Improving a nanobody against a Pseudonocardia PASTA domain

The target, from a PASTA domain-containing protein of an unclassified Pseudonocardia: MAEPTPIAAAPVATSWTMPNLVGTGLQDAQDAIQTLTSYGIAITKSHDATGAGRRQILDRDWKVCDQNVSPGATITSGTLIDFGAAKLSESC

The starting nanobody (VHH): EVQLAESGGGLVEPGGSLRLSCAASGRNFILGAAGWGRQAPGKQRELVATITRSGAAFYVDSVKGRFTISRDNAKNTVYLQMNSLKPEDTAVYYCNAIWYDADGNKHFSWGQGTQVTVSS

Co-folded model of the target and the binder:
Amino acid sequence: MAEPTPIAAAPVATSWTMPNLVGTGLQDAQDAIQTLTSYGIAITKSHDATGAGRRQILDRDWKVCDQNVSPGATITSGTLIDFGAAKLSESC
Amino acid sequence: EVQLAESGGGLVEPGGSLRLSCAASGRNFILGAAGWGRQAPGKQRELVATITRSGAAFYVDSVKGRFTISRDNAKNTVYLQMNSLKPEDTAVYYCNAIWYDADGNKHFSWGQGTQVTVSS
Repeated sequence: MAEPTPIAAAPVATSWTMPNLVGTGLQDAQDAIQTLTSYGIAITKSHDATGAGRRQILDRDWKVCDQNVSPGATITSGTLIDFGAAKLSESC
Repeated sequence: EVQLAESGGGLVEPGGSLRLSCAASGRNFILGAAGWGRQAPGKQRELVATITRSGAAFYVDSVKGRFTISRDNAKNTVYLQMNSLKPEDTAVYYCNAIWYDADGNKHFSWGQGTQVTVSS
């Protein structure tokens, strides 16, 4: 008899606790949010923390300097997460 | 396709320890962020710990100081050392991970789970 239930049918949480991702690579930070929320938060945003207005096209080239959601705060699928980022060689 | 295989679950007395392993296997992939979730009967699956590719770790409050997540990138394996186990830690433990294929595409997978039972 064929199993009708999708593999991801098990209940998952709808809220999570924001980690402290300051100091991590930007790609790692986005990946952590996606993993932690089981893609309940699939997209994070970023901006240039130095004020130079550069776009973070390749997340591997950037690191997190700040985050708009404080560590320990509750996040949900509707939460906008925005990382301030700088290039790996730059100071925050 | 990357497969995540959990092992190390079992029956243990309160105060005991277990070490879970999650081995990622496949062809031409890079393992990204990974973590452990757990689901007790009648409850939602909850995240327990997450580790970034560079090794930064995050834990939920109920396991801080008792559980340690780590990884060995050469072996594509993620570990959860569970100490001072309590009956409320009883659950099926699932690993999850982001992985990147040879073309650079991003994927997310769960393992099939390993049972941890803490009882007298």

Numbering is sequential along each chain, not an antibody scheme. All structures and changes in binding here are computed, not measured.

The site centres on a target helix carrying Q27, D28, D31, Q34, T35 and L36, with neighbouring loops around P11, P19 and Y39. The nanobody's CDR3 meets the acidic D31 and reaches to Y39, CDR1 sits against the helix, and CDR2 covers D28 and P19. Framework residues contact target P11, V12, L36 and S38. Each mutant is built on and compared with the reference, meaning the best design so far, and all substitutions are in the nanobody.

K106H with F108V ranks far worse than the starting design. In CDR3, K106 forms a salt bridge with target D31 and a hydrogen bond to Q34, while F108 lies against T35, S38 and Y39. The mutant has no reliable pose. Losing either the charge or the ring could be responsible.

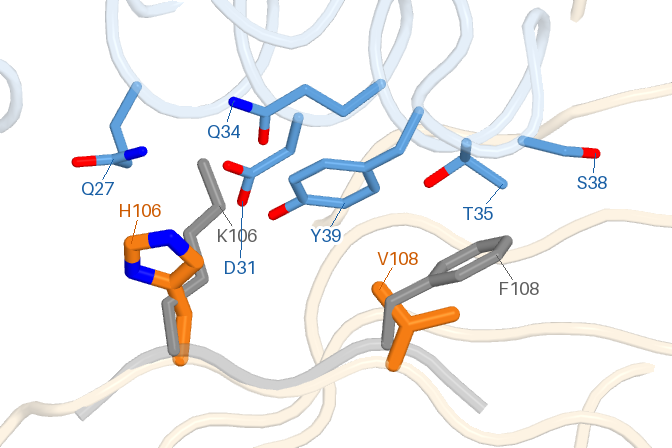
K106H and F108V overlaid on the reference pose near target D31, Q34 and Y39, with old side chains gray, new ones orange and target residues blue. These views use one predicted model apiece and draw its polar contacts as dashes; the description keeps to bonds found in a majority of the models.

A33V with F58N is predicted to bind far worse. A33 in CDR1 rests on target D31, and F58 in CDR2 on P19. The mutant cannot be placed with confidence, but valine may crowd the helix, and asparagine offers proline little nonpolar surface.

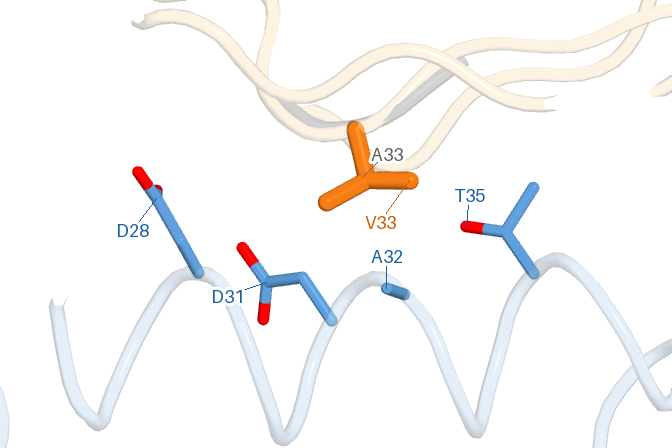
A33V overlaid on the reference pose near target D28, D31, A32 and T35.

Combining A34T, N96K and F108Y ranks far worse. Nanobody A34 only grazes target T35, N96 hydrogen bonds to that residue's backbone, and F108 also leans on it. All three grow, so crowding is plausible, though there is no dependable pose to confirm it.

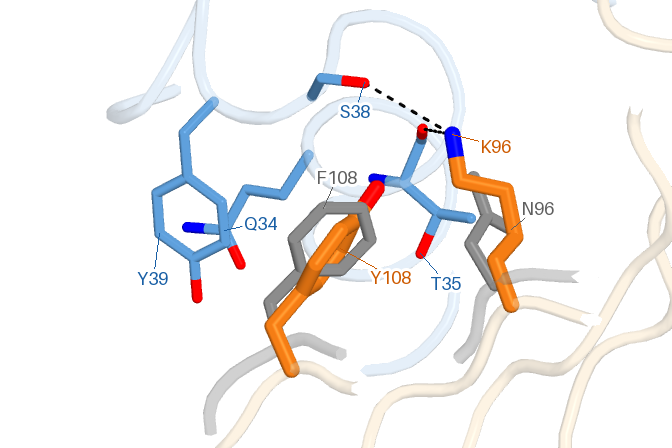
F108Y and N96K beside target Q34, T35, S38 and Y39.

A33Y alone makes predicted binding far worse. An alanine lying against target D31 becomes a large ring, and the complex no longer models convincingly. This suggests that position 33 has little spare room.

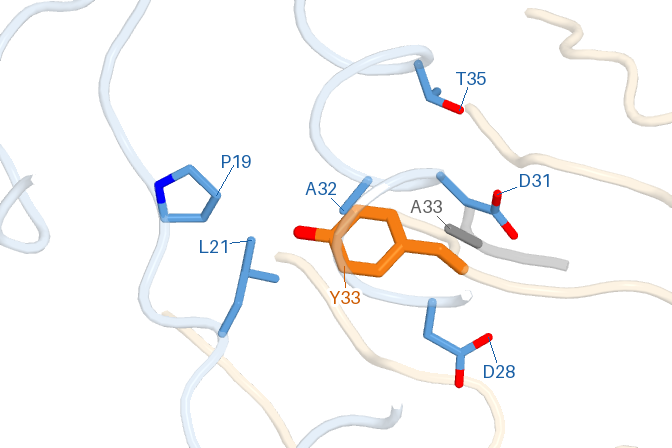
A33Y among target P19, L21, D28, D31 and T35.

The F58Y, F108H mutant ranks worse. The phenylalanines on target P19 and on T35, S38 and Y39 both become more polar rings. The new contacts are uncertain, but aromatic character alone may not be enough at one or both positions.

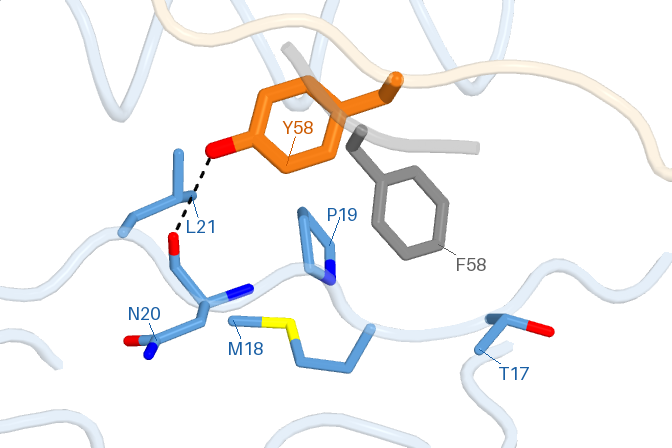
F58Y beside the target stretch from T17 to L21.

With A34Y, I98N and F108Q, the nanobody is predicted to bind far worse. Bulk is added near target T35, and polar amides replace the hydrophobic I98, which lies on D31, and F108. No trustworthy pose emerges, and the effects cannot be separated.

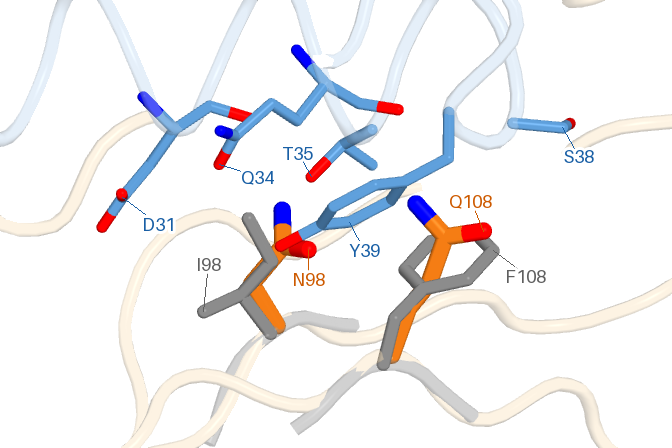
I98N and F108Q overlaid on the reference pose near target D31, T35, S38 and Y39.

Y100R ranks far better and becomes the reference. The CDR3 tyrosine hydrogen bonds to target Q27 and D31, whereas the arginine lies along Q27 and forms a salt bridge with D31. The likely gain is a charged partner for the aspartate in place of a neutral one, on a side chain long enough to stay in touch with Q27.

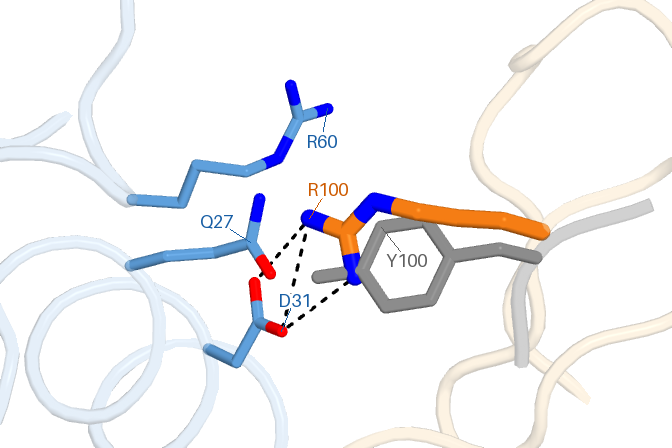
Y100R with target Q27, D31 and R60.

Pairing I98F with R100P gives far worse predicted binding. In the reference, I98 fits against target D31 and Y39, and R100 pairs with D31. The mutant's placement is unclear. Proline cannot keep the salt bridge and may distort CDR3, while phenylalanine may be too large.

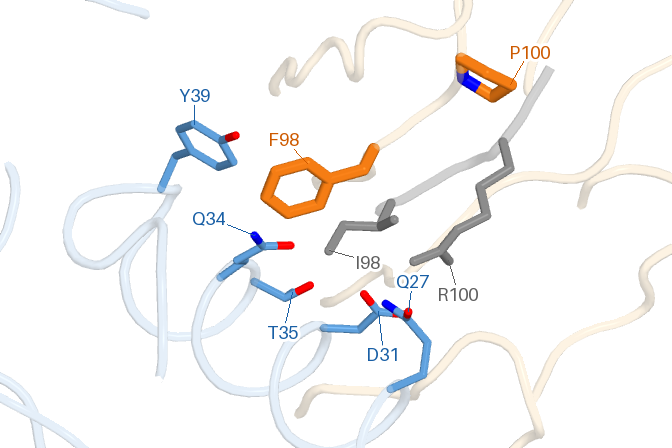
I98F and R100P near target Q27, D31, T35 and Y39.

A33S with S54P is predicted to bind better, and both carry forward. S33 keeps the contact with target D31 and adds a hydrogen bond to T35, apparently small enough to fit where tyrosine does not. In CDR2, P54 trades a hydrogen bond to target D28 for packing against it, and may stiffen the loop. Either substitution could supply the gain.

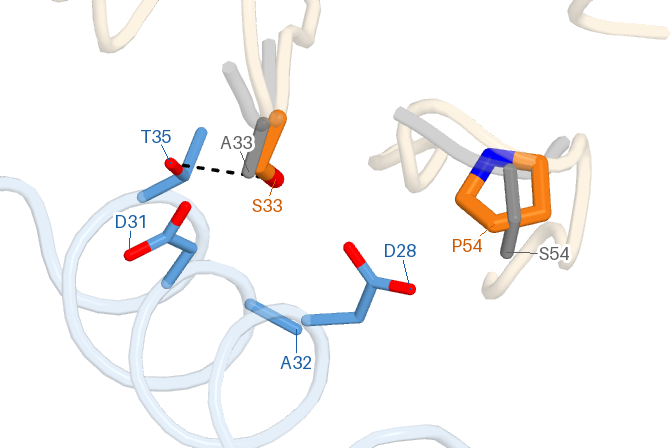
A33S and S54P beside target D28, D31, A32 and T35.

N96D plus R100N ranks far worse. N96 by now only brushes target T35 and S38, while R100 holds its salt bridge to D31. The pose is unresolved, but removing a positive charge and adding a negative one probably suits this acidic helix poorly.

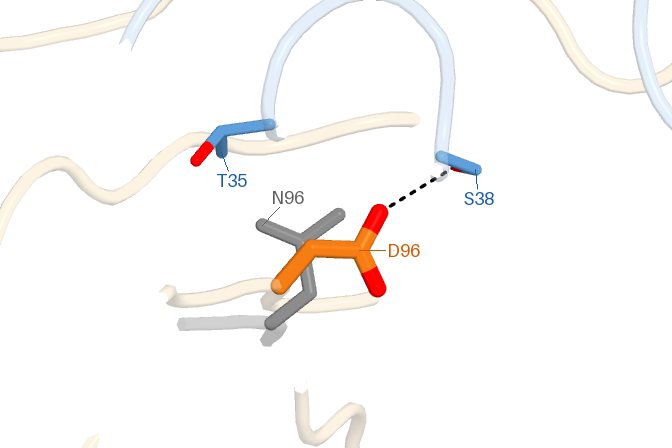
N96D near target T35 and S38.

On its own, F58L is predicted to bind far worse. Phenylalanine spans target P19 and L21, whereas leucine reaches only P19. Since both are hydrophobic, the ring's breadth and shape seem to be what matters.

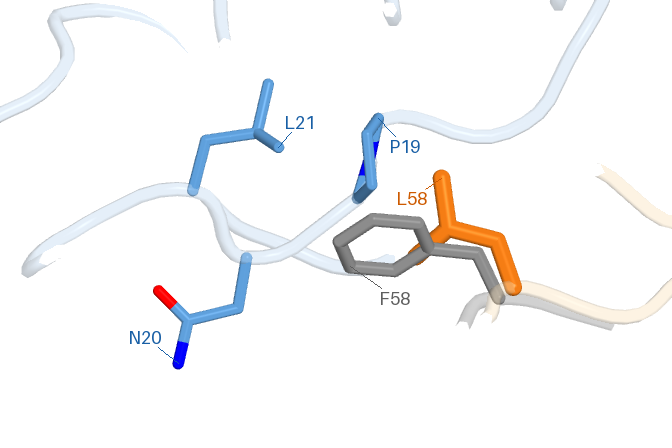
F58L with target P19, N20 and L21.

The CDR2 mutant T50S, R53W ranks far worse. T50 sits snugly on target T35 and L36, which serine hardly reaches. Position 53 only skims target D28 before and after. That points toward threonine's lost methyl group, although the tryptophan cannot be excluded.

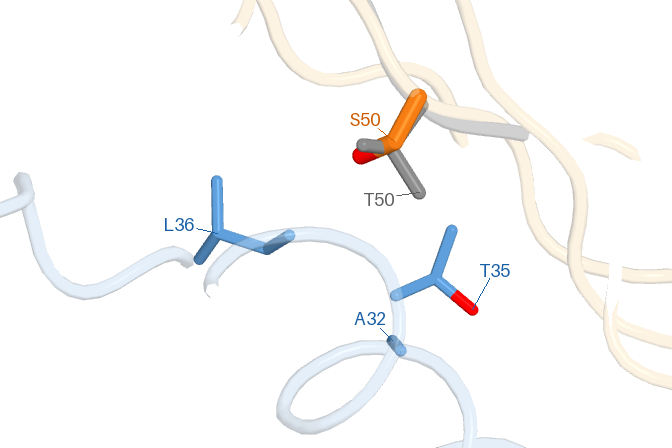
T50S beside target A32, T35 and L36.

Together, G32S, A56L and G104R rank better, so all three join the reference. None of the old residues touches the target consistently. Now S32 in CDR1 grazes target D31, L56 in CDR2 brushes N20 and T24, and R104 in CDR3 sits near target R60, where repulsion would be expected. These contacts do not explain the improvement.

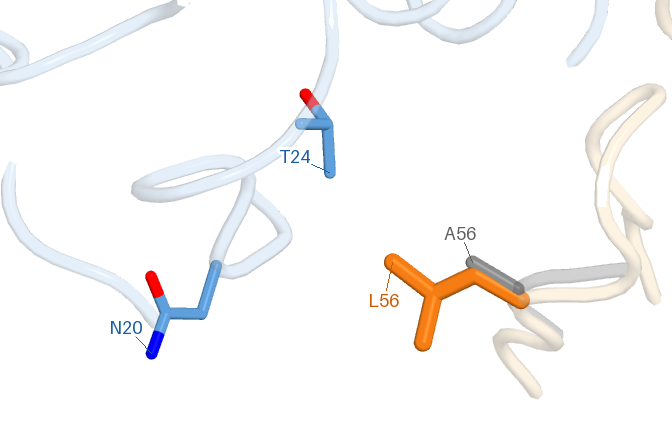
A56L near target N20 and T24.

S33R with I98R is predicted to bind far worse. S33 hydrogen bonds to target T35, I98 touches Y39, and both lie against D31. The mutant finds no convincing pose. Positive charge near D31 is evidently not sufficient, perhaps because these close-fitting positions cannot house arginine.

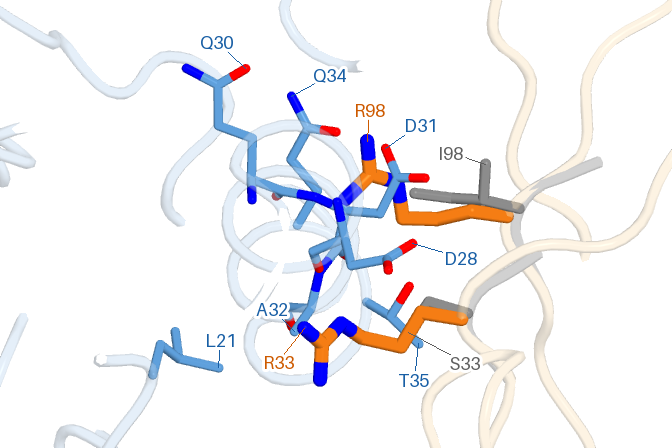
I98R and S33R overlaid on the reference pose near target D28, D31, Q34 and T35.

A mutant carrying P54D, F58Y and R104N ranks far worse. D54 loses contact with target D28, plausibly through charge repulsion. Y58 meets target T17 and L36 instead of P19 and L21, and N104 just reaches Q27. Elsewhere, nanobody S32 gains a hydrogen bond to D31 while W110 comes off target S38, so the disturbance extends beyond the substituted positions.

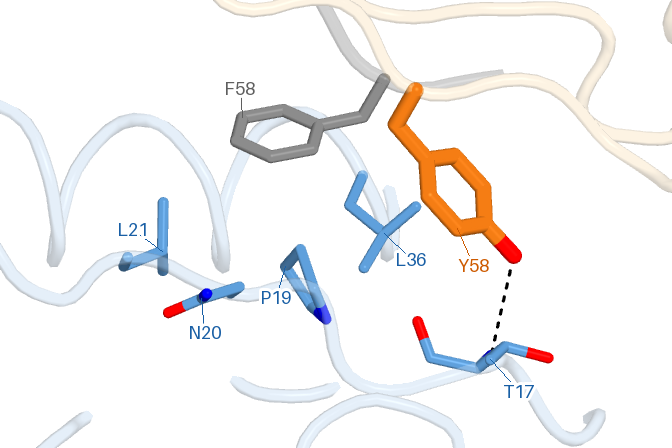
F58Y among target T17, P19, L21 and L36.

For R104I with F108L, predicted binding is worse. I104 removes the like charge near target R60 but makes no lasting contact, and L108 keeps S38 and Y39 while losing T35. New hydrogen bonds from nanobody S32 to target D31 and from N96 to the T35 backbone do not compensate. The lost ring is a plausible cause, but it is not isolated.

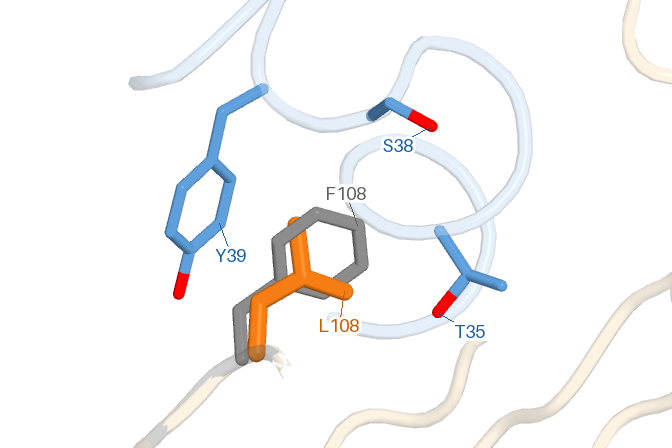
F108L beside target T35, S38 and Y39.

F58L, repeated on the current reference, again ranks far worse. Leucine keeps target P19 and loses L21. Nanobody T50 also slips off target L36, while I98 picks up Q34. The same result in two backgrounds strengthens the case for phenylalanine.

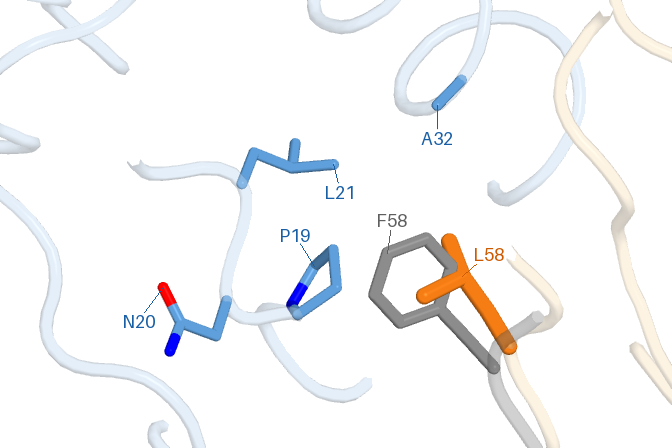
F58L with target P19, N20, L21 and A32.

The best design overall carries G32S, A33S, S54P, A56L, Y100R and G104R. It ranks far better than the start and has a confidently modelled interface: EVQLAESGGGLVEPGGSLRLSCAASGRNFILSSAGWGRQAPGKQRELVATITRPGLAFYVDSVKGRFTISRDNAKNTVYLQMNSLKPEDTAVYYCNAIWRDADRNKHFSWGQGTQVTVSS

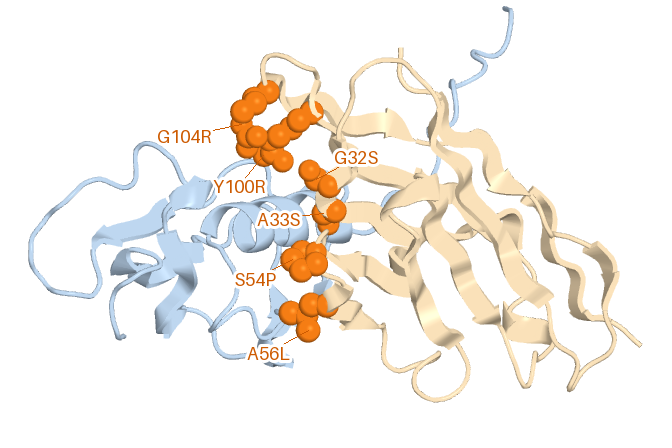
The whole final complex, with the target pale blue, the nanobody pale orange and side chains that differ from the start as orange spheres.

For this target, the predictions favor long, positive side chains reaching D31 from nanobody positions 100 and 106, with R100 the only gain traced to a single substitution. They also favor phenylalanine at 58, covering target P19 and L21. On the less direct evidence of combined substitutions, they favor nanobody F108 over target T35, S38 and Y39, I98 against D31 and Y39, T50 on T35 and L36, and P54 on D28. Position 33 does best small, with serine able to hydrogen bond to target T35. Framework Q44, R45, L47 and W110 complete the interface, though their importance is untested.

The things to avoid, by the same predictions, are bulk at 33, smaller or more polar replacements for F58 and F108, and loss of the charge at 100. Acidic residues at 54 and 96 are also suspect, although they appear only alongside other substitutions.